# Swapping side chains on a minibinder for xylose isomerase

A cysteine in a loop of bacterial xylose isomerase offers its backbone for hydrogen bonding, with charged and hydrophobic residues nearby. This site is the target of a 90-residue helical minibinder.

Target sequence: MKNKITIFTKPWVLPAEKLAELTADLGADGVELAVRKGYAVNPDNISTELPRAAEIFRRAGLVIGSIAGDTDEKIIAACGESGIPIIRICVGINMSEGYLASEKKIRSGFDKLLPALEKHHVAIGVQNHYGFMIGSAVGLLHLIEQYNSRQICAVLDPAHCAIAGEPETMALDIIWNQLGMVNFKSASRMRINGPDEEEAKWKVLWTTAQHSGYSWRSMLGALARRSYPGVFCLPAEYSHPEGNGQLMGDAVIPLLKKDITYLKKLMKENPAPEKKQNTEWQSTGDK

Starting binder: SRELREKIRIQLEAIRDTSPGDFGDIIEDLEELIDQVEEARKKAEAAGDMPLARYLRSIQRELEKAQKEHELDLGIARARMDRLIERLKQ

Predicted starting complex, target first:
């Protein structure tokens, strides 16, 4: 496979020039850019700084495959101007109203954005995530199956599927027609209190692929057989060895480099199909 | 200890200010902050600093309430975070 590898930039609060250097040094092809308060590109400066960052990455031979941020029209327009096809989000479920009512509110928000998404050729990518969010590929399908995947697509995270008990190849089959992007990260969910405690306490550990709750080999093989045309995004999340949060900054680099190396090995073992390879971003659910 | 309160306050402000589109990060960061406060409380107990340990237990309870409220109503959770942030400034 020859798909581009991107990294999520959350661990590094760096200027675009330094992010491009770091990305190249890691052996990645681009980024999912964090667009947040306190980061170099943020909601307040996005109209100026996102196109500038895109040009810096382009000159370095790199891509911005997606951003993680908000979905208002200013942000959608900036992505369109910068050639960035996906805004990745997670959505919350408000249990005071219930799961199905929360979905209706989420879809109402999407419906208002459809004209801007069409105008600027940008999709919102909804990621599955454990907790009071959309936790699985089945949940993603139920939320978004009514939409054109060029506007509202799925970001499939097999680590969160594993936490939900959803096998990675089944998750891929379920969401294939809505799929816009795939994450590669590793997690396990562990009970952290003794068996004599009535209420179980759980913790998610973010690890390298060696300790993953799913098989990267199995997932990559399934993506190869389907001729998946999108990027592989590494969210770069790793638990602190002492169990106090996630690693940030330089401490991430050795672990992420190990995972990028492993992913590249798997890509070599799964060569692209001889025909119908699409190297440009395209939704699989296009009708 | 005052440095610890400032660190907790800064992290809690970042969580409160996180956009709805970053809900995964809100949950992960709140879980991490709760774990950090619990660890600091246990260290204070082991050192015999019971006034600090009781203070941190109170902070931990408020964070756990905010976590549960976040599951039910984001506005209620943010209002609790605002009150806790003001408390941490004192």
């Amino acid at each position: 496979m020859k798909n581009k590898i991107t990294i999520f930039t959350k661990p590094w609060v760096l200027p675009a020039e330094k992010l491009a250097e770091l990305t190249a040094d890691l052996g990645a092809d681009g980024v999912e850019l964090a667009v947040r308060k306190g980061y170099a590109v943020n909601p307040d400066n996005i109209s100026t700084e996102l196109p500038r960052a895109a040009e810096i990455f382009r000159r370095a031979g790199l891509v911005i495959g997606s951003i993680a941020g908000d979905t208002d029209e200013k942000i959608i327009a900036a992505c369109g101007e910068s050639g960035i096809p996906i805004i990745r989000i997670c959505v919350g479920i408000n249990m005071s109203e219930g799961y199905l009512a929360s979905e209706k509110k989420i879809r109402s928000g999407f419906d208002k954005l459809l004209p801007a998404l069409e105008k600027h050729h940008v999709a919102i990518g909804v990621q599955n995530h454990y907790g009071f969010m959309i936790g699985s590929a089945v949940g993603l399908l139920h939320l978004i199956e009514q939409y054109n995947s060029r506007q509202i697509c799925a970001v499939l995270d097999p680590a969160h599927c594993a936490i939900a008990g959803e096998p990675e190849t089944m998750a891929l089959d379920i969401i294939w027609n809505q799929l816009g992007m795939v994450n590669f990260k590793s997690a396990s969910r562990m009970r952290i209190n003794g068996p004599d405690e009535e209420e179980a306490k759980w913790k998610v550990l973010w690890t390298t692929a060696q300790h993953s709750g799913y098989s990267w080999r199995s997932m990559l093989g399934a993506l190869a057989r389907r001729s998946y045309p999108g990027v592989f995004c590494l969210p770069a999340e790793y638990s602190h060895p002492e169990g106090n949060g996630q690693l940030m900054g330089d401490a991430v680099i050795p672990l992420l480099k190990k995972d990028i190396t492993y992913l590249k090995k798997l890509m070599k073992e799964n060569p692209a199909p001889e025909k119908k390879q699409n190297t440009e971003w395209q939704s699989t659910g296009d009708k | 200890s005052r440095e610890l309160r400032e660190k907790i306050r800064i992290q809690l402000e970042a969580i409160r200010d996180t956009s709805p589109g970053d809900f995964g990060d809100i949950i992960e960061d709140l879980e991490e902050l709760i774990d950090q406060v619990e660890e600091a409380r246990k260290k204070a107990e082991a050192a015999g600093d019971m006034p600090l340990a009781r203070y941190l237990r109170s902070i931990q309870r408020e964070l756990e309430k905010a976590q549960k409220e976040h599951e039910l109503d984001l506005g209620i959770a943010r209002a609790r975070m605002d009150r806790l942030i003001e408390r941490l400034k004192q």

All structures and outcomes here are computed rather than measured, so every effect on binding is a prediction. Each candidate makes one swap in the running best, initially the starting binder, and is compared with it.

## Candidate 1: D22Q

Problem: The binder's loop residue Asp22 forms a salt bridge with the target's Arg36. What happens with a longer, neutral glutamine?

Solution: The candidate is predicted to bind better. Gln22 gives up the salt bridge, rests against the target's Ala68 and Gly69, and hydrogen-bonds to the backbone of Gly69 and Arg88. These contacts probably outweigh the lost charge pair. D22Q joins the running best.

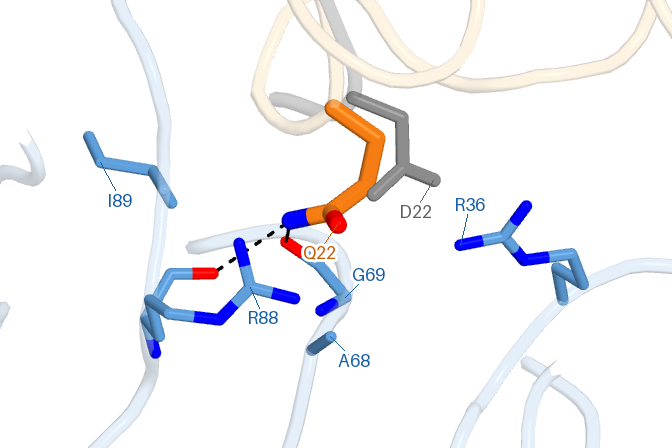
D22Q, with the old side chain gray, the new one orange, and target residues including Arg36, Ala68, Gly69 and Arg88 blue. These views use one predicted model apiece and draw its polar contacts as dashes; the text follows the consensus of the predictions, so the two can differ.

## Candidate 2: E39G

Problem: Glu39, in the binder's second helix, has no steady target contact. Does removing its side chain matter?

Solution: Predicted binding is about the same. Gly39 makes no lasting contact either, so the interface seems to lose little. The running best stands.

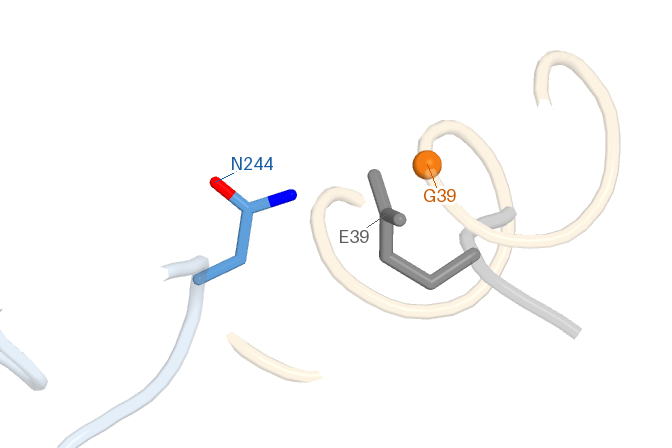
E39G beside the target's Asn244.

## Candidate 3: S19K

Problem: The binder's loop residue Ser19 lies against the target's Asp70 and hydrogen-bonds to it. How does a positively charged lysine fare?

Solution: By the model, this candidate is far less likely to bind. It has no reliable placement on the target, so its contacts cannot be read. Lysine may be too long for the spot, and serine stays.

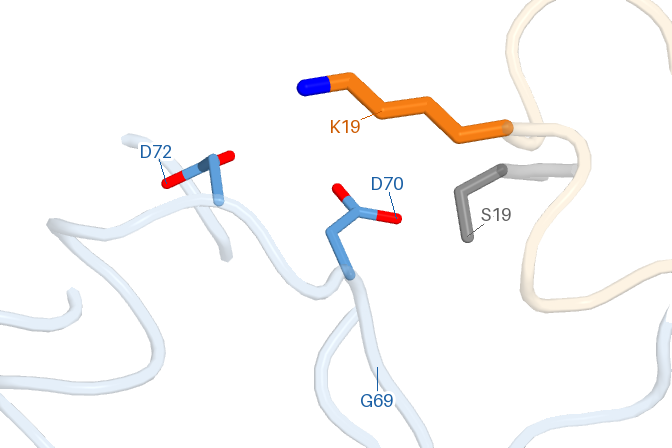
S19K with the target's Gly69, Asp70 and Asp72.

## Candidate 4: E28Y

Problem: Glu28, in the binder's second helix, hydrogen-bonds to the target's His129 and Gln246 and touches Trp206, but sits near the like-charged Glu237. What does tyrosine do here?

Solution: It is predicted to bind worse and is dropped. Tyr28 keeps Trp206 and Gln246 but loses His129, while binder Asp25 stops packing against target Lys10. Those losses probably cost more than easing the repulsion gains.

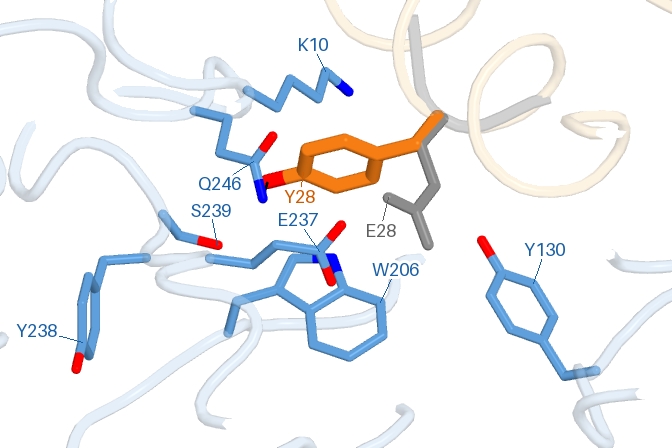
E28Y among target residues including Lys10, Trp206, Glu237 and Gln246.

## Candidate 5: Q22N

Problem: The binder's Gln22 contacts the target's Ala68, Gly69 and Arg88. What follows when asparagine offers the same amide, one carbon shorter?

Solution: Predicted binding is far worse. Asn22 holds only Gly69. Binder Asp29 gains a salt bridge to target Arg36, but binder Asp25 and Glu28 lose their packing against Lys10 and Trp206, respectively. Since aspartate is also short, reach seems to be glutamine's advantage. Gln22 remains.

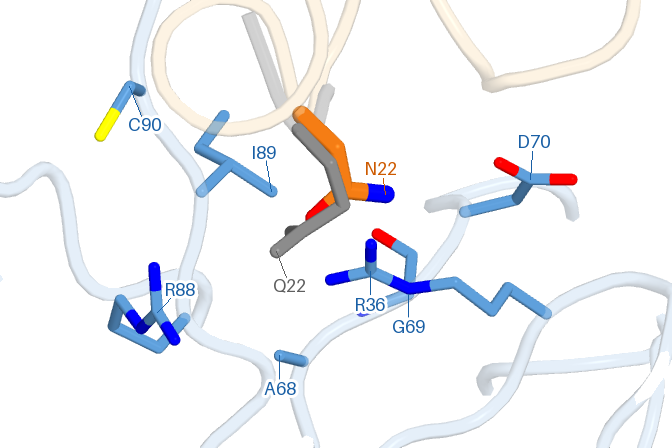
Q22N near target residues including Ala68, Gly69 and Arg88.

## Candidate 6: D73Y

Problem: Asp73, in a binder loop, makes no consistent contact with the target. What is the effect of a large aromatic tyrosine?

Solution: The model makes binding far less likely, and the swap is discarded. Tyr73 only grazes the target's Asn94, which does not explain so large a drop.

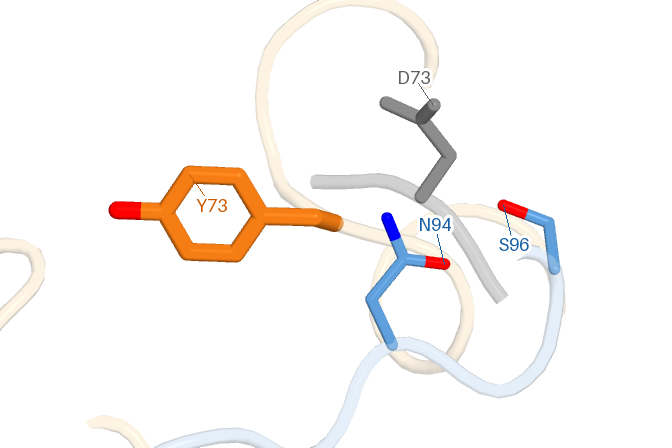
D73Y with the target's Asn94 and Ser96.

## Candidate 7: G21H

Problem: The binder's loop residue Gly21 shares a backbone-to-backbone hydrogen bond with the target's Cys90. What comes of adding a histidine side chain?

Solution: This candidate is predicted to bind far better. His21 keeps that bond, hydrogen-bonds to target Asp70 and leans on Ile89. The backbones of binder Phe23, Glu71 and Leu72 also gain hydrogen bonds to target Cys90, Met95 and Ser96, respectively. Histidine plausibly fills unused space and steadies a flexible loop. G21H is carried forward.

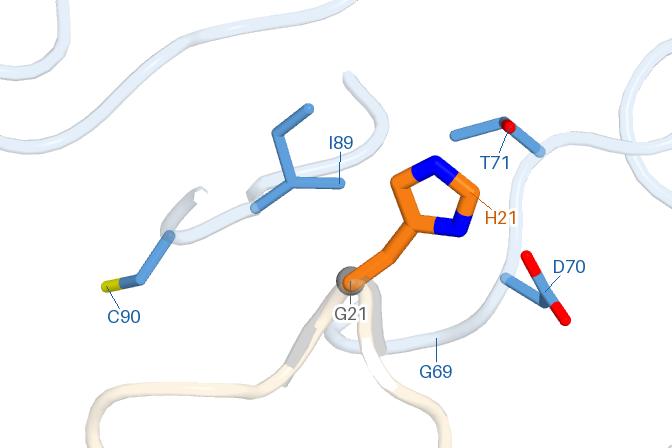
G21H with target residues including Asp70, Ile89 and Cys90.

## Candidate 8: S19R

Problem: With His21 in place, binder Ser19 still touches and hydrogen-bonds to target Asp70. How does arginine compare?

Solution: Binding is far less likely, by the model, which finds no trustworthy arrangement of the complex. Together with lysine, this suggests that long, positive side chains suit the position poorly despite the neighboring acid. Ser19 is kept.

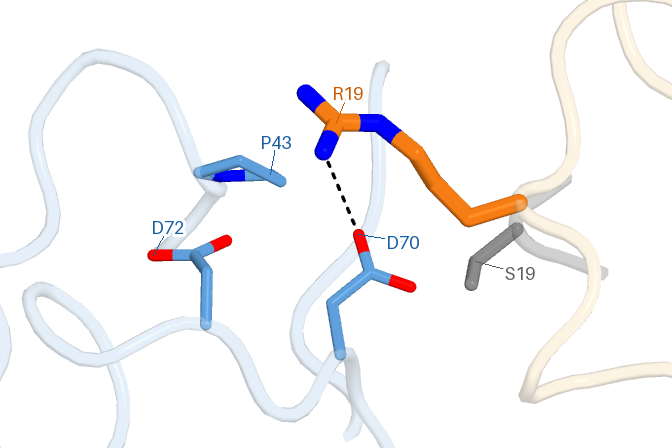
S19R with the target's Pro43, Asp70 and Asp72.

## Candidate 9: F23T

Problem: Phe23, in the binder's second helix, lies against the target's Gly92 and Met133 and bonds backbone to backbone with Cys90. What changes with a small, branched threonine?

Solution: The prediction is for worse binding, so Phe23 stays. Thr23 touches Cys90 and Met133 but loses Gly92 and the backbone bond. Binder Ile27 gains contact with target Tyr130, while binder Glu28 loses its hydrogen bond to Gln246. The ring probably covers this patch more fully.

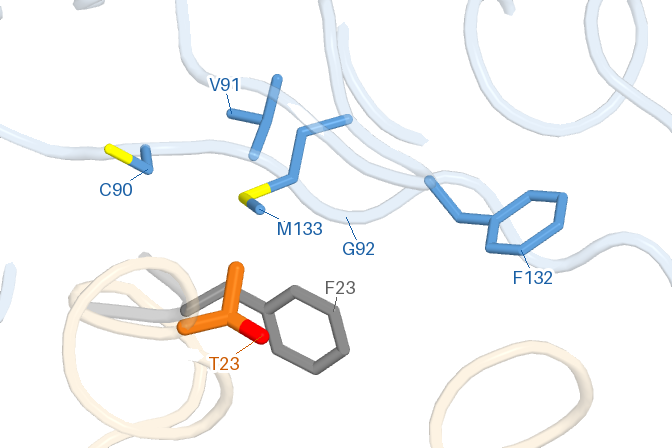
F23T against target residues including Cys90, Gly92 and Met133.

## Candidate 10: G24E

Problem: Gly24, in the binder's second helix, just brushes the target's Cys90, His129 and Met133. What if glutamate takes its place?

Solution: The candidate is predicted to bind worse and is set aside. Glu24 presses against those residues and forms a salt bridge with target Arg88. Although new hydrogen bonds appear nearby, binder Gln22 and Phe23 lose theirs to the backbone of target Gly69, Arg88 and Cys90. The added bulk seems to displace its neighbors.

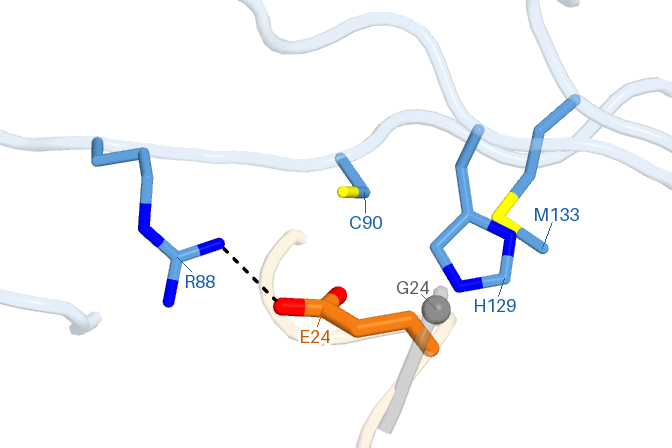
G24E with the target's Arg88, Cys90, His129 and Met133.

## Candidate 11: Q36T

Problem: Gln36, in the binder's second helix, makes glancing contact with the target's Asn244. Does threonine alter anything?

Solution: The model rates binding about equally likely. Thr36 meets Asn244 just as lightly, suggesting a peripheral position. The running best is unchanged.

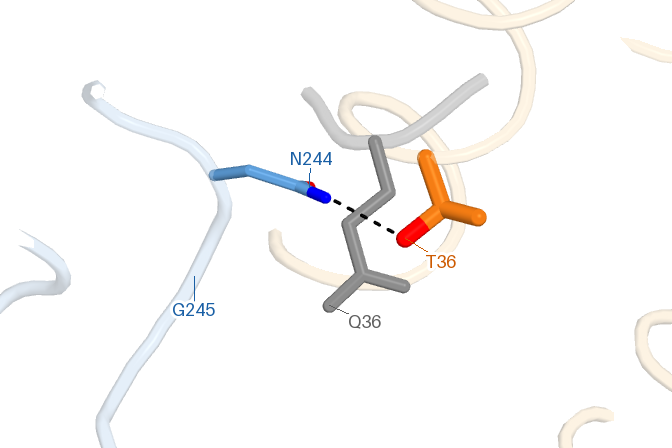
Q36T beside the target's Asn244 and Gly245.

## Candidate 12: E32S

Problem: Glu32, in the binder's second helix, rests on the target's Gly245. How does a short, neutral serine do?

Solution: Predicted binding is better. Ser32 keeps the Gly245 contact and adds a hydrogen bond to the backbone of target Gln246, though binder Asp35 loses touch with Asn244. A small hydroxyl side chain may fit this target loop more closely. E32S enters the running best.

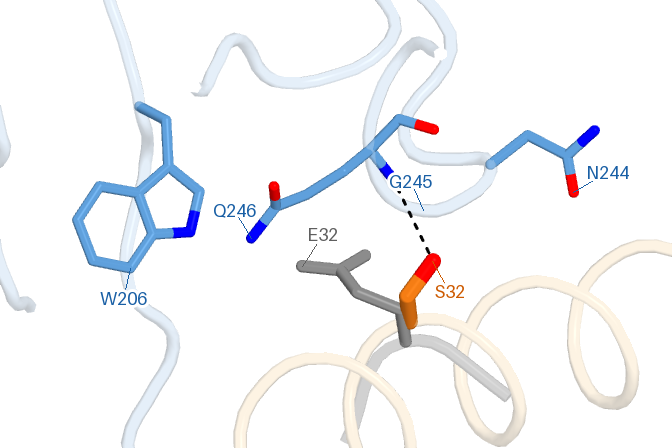
E32S with the target's Trp206, Asn244, Gly245 and Gln246.

## Candidate 13: I27V

Problem: Ile27, in the binder's second helix, sits against the target's Met133. What does trimming it to valine do?

Solution: Predicted binding hardly moves, and Ile27 is retained. Val27 still reaches Met133, and binder Glu28 gains a salt bridge with target Lys185. Either hydrophobic side chain appears sufficient.

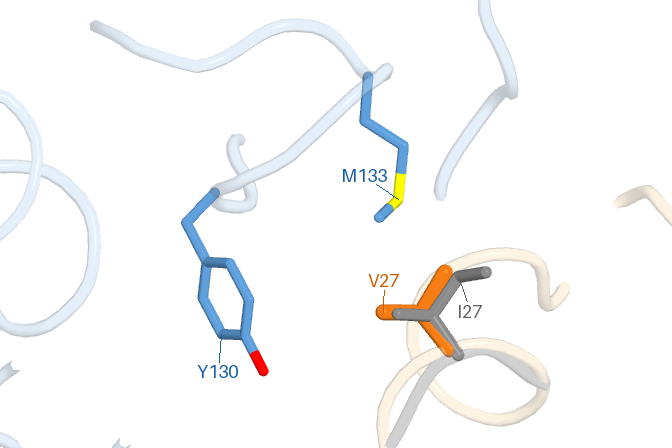
I27V near the target's Tyr130 and Met133.

## Candidate 14: G24D

Problem: Binder Gly24 still only skims the target's Cys90, His129 and Met133. How does aspartate, shorter than glutamate, fare?

Solution: By the model, it is less likely to bind than the running best. Asp24 contacts Cys90 and His129 and pairs with target Arg88. However, binder Gln22 again loses its bonds to Gly69 and Arg88, and binder Asp25 loses its salt bridge to Arg36. Both acids seem to gain a charge pair at their neighbors' expense, so glycine stays.

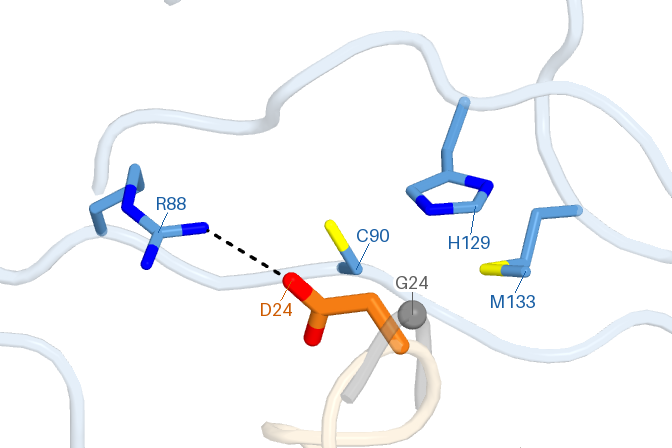
G24D with the target's Arg88, Cys90, His129 and Met133.

## Candidate 15: H70L

Problem: His70, in the binder's third helix, has no persistent target contact. What difference does leucine make?

Solution: The candidate is predicted to bind about as well and is not adopted. Leu70 also lacks a steady contact, which probably explains the tie, although binder Ser19 stops packing against target Asp70.

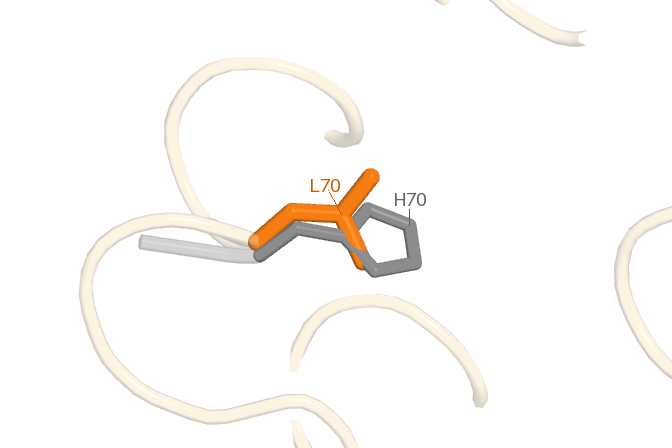
H70L, with no target residue close enough to draw.

## What the target wants

The best design overall carries G21H/D22Q/E32S and is predicted to bind far better than the start.

Its sequence: SRELREKIRIQLEAIRDTSPHQFGDIIEDLESLIDQVEEARKKAEAAGDMPLARYLRSIQRELEKAQKEHELDLGIARARMDRLIERLKQ

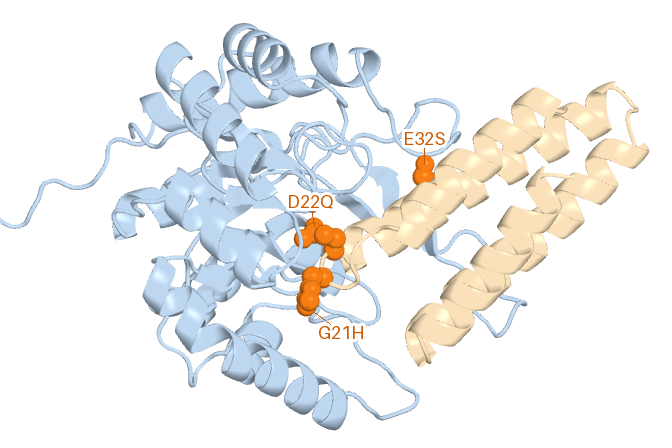
The whole final complex, with the target pale blue, the binder pale orange and the G21H/D22Q/E32S side chains as orange spheres.

The predictions favor a binder that hydrogen-bonds to the target's backbone at Gly69, Arg88 and Cys90. On the binder, that calls for histidine at 21, the long amide of glutamine at 22 and a phenylalanine ring at 23, flanked by small Ser19 and Gly24.

Along the binder's second helix, they favor isoleucine or valine at 27 against target Met133, glutamate at 28 for His129 and Gln246, and serine at 32 beside Gly245. Binder Asp17, Asp25 and Asp29 supply salt bridges, Glu31 meets target Tyr130, and Glu71 and Leu72 hold the target loop around Met95, though no swap tests these.

Binder positions 36, 39 and 70 tolerate the swaps tried. The predictions argue against long positive residues at 19, shorter side chains at 22, threonine at 23, acids at 24, and tyrosine at 28 or 73. At this site, a salt bridge appears to be a poor trade for hydrogen bonds to the target's backbone.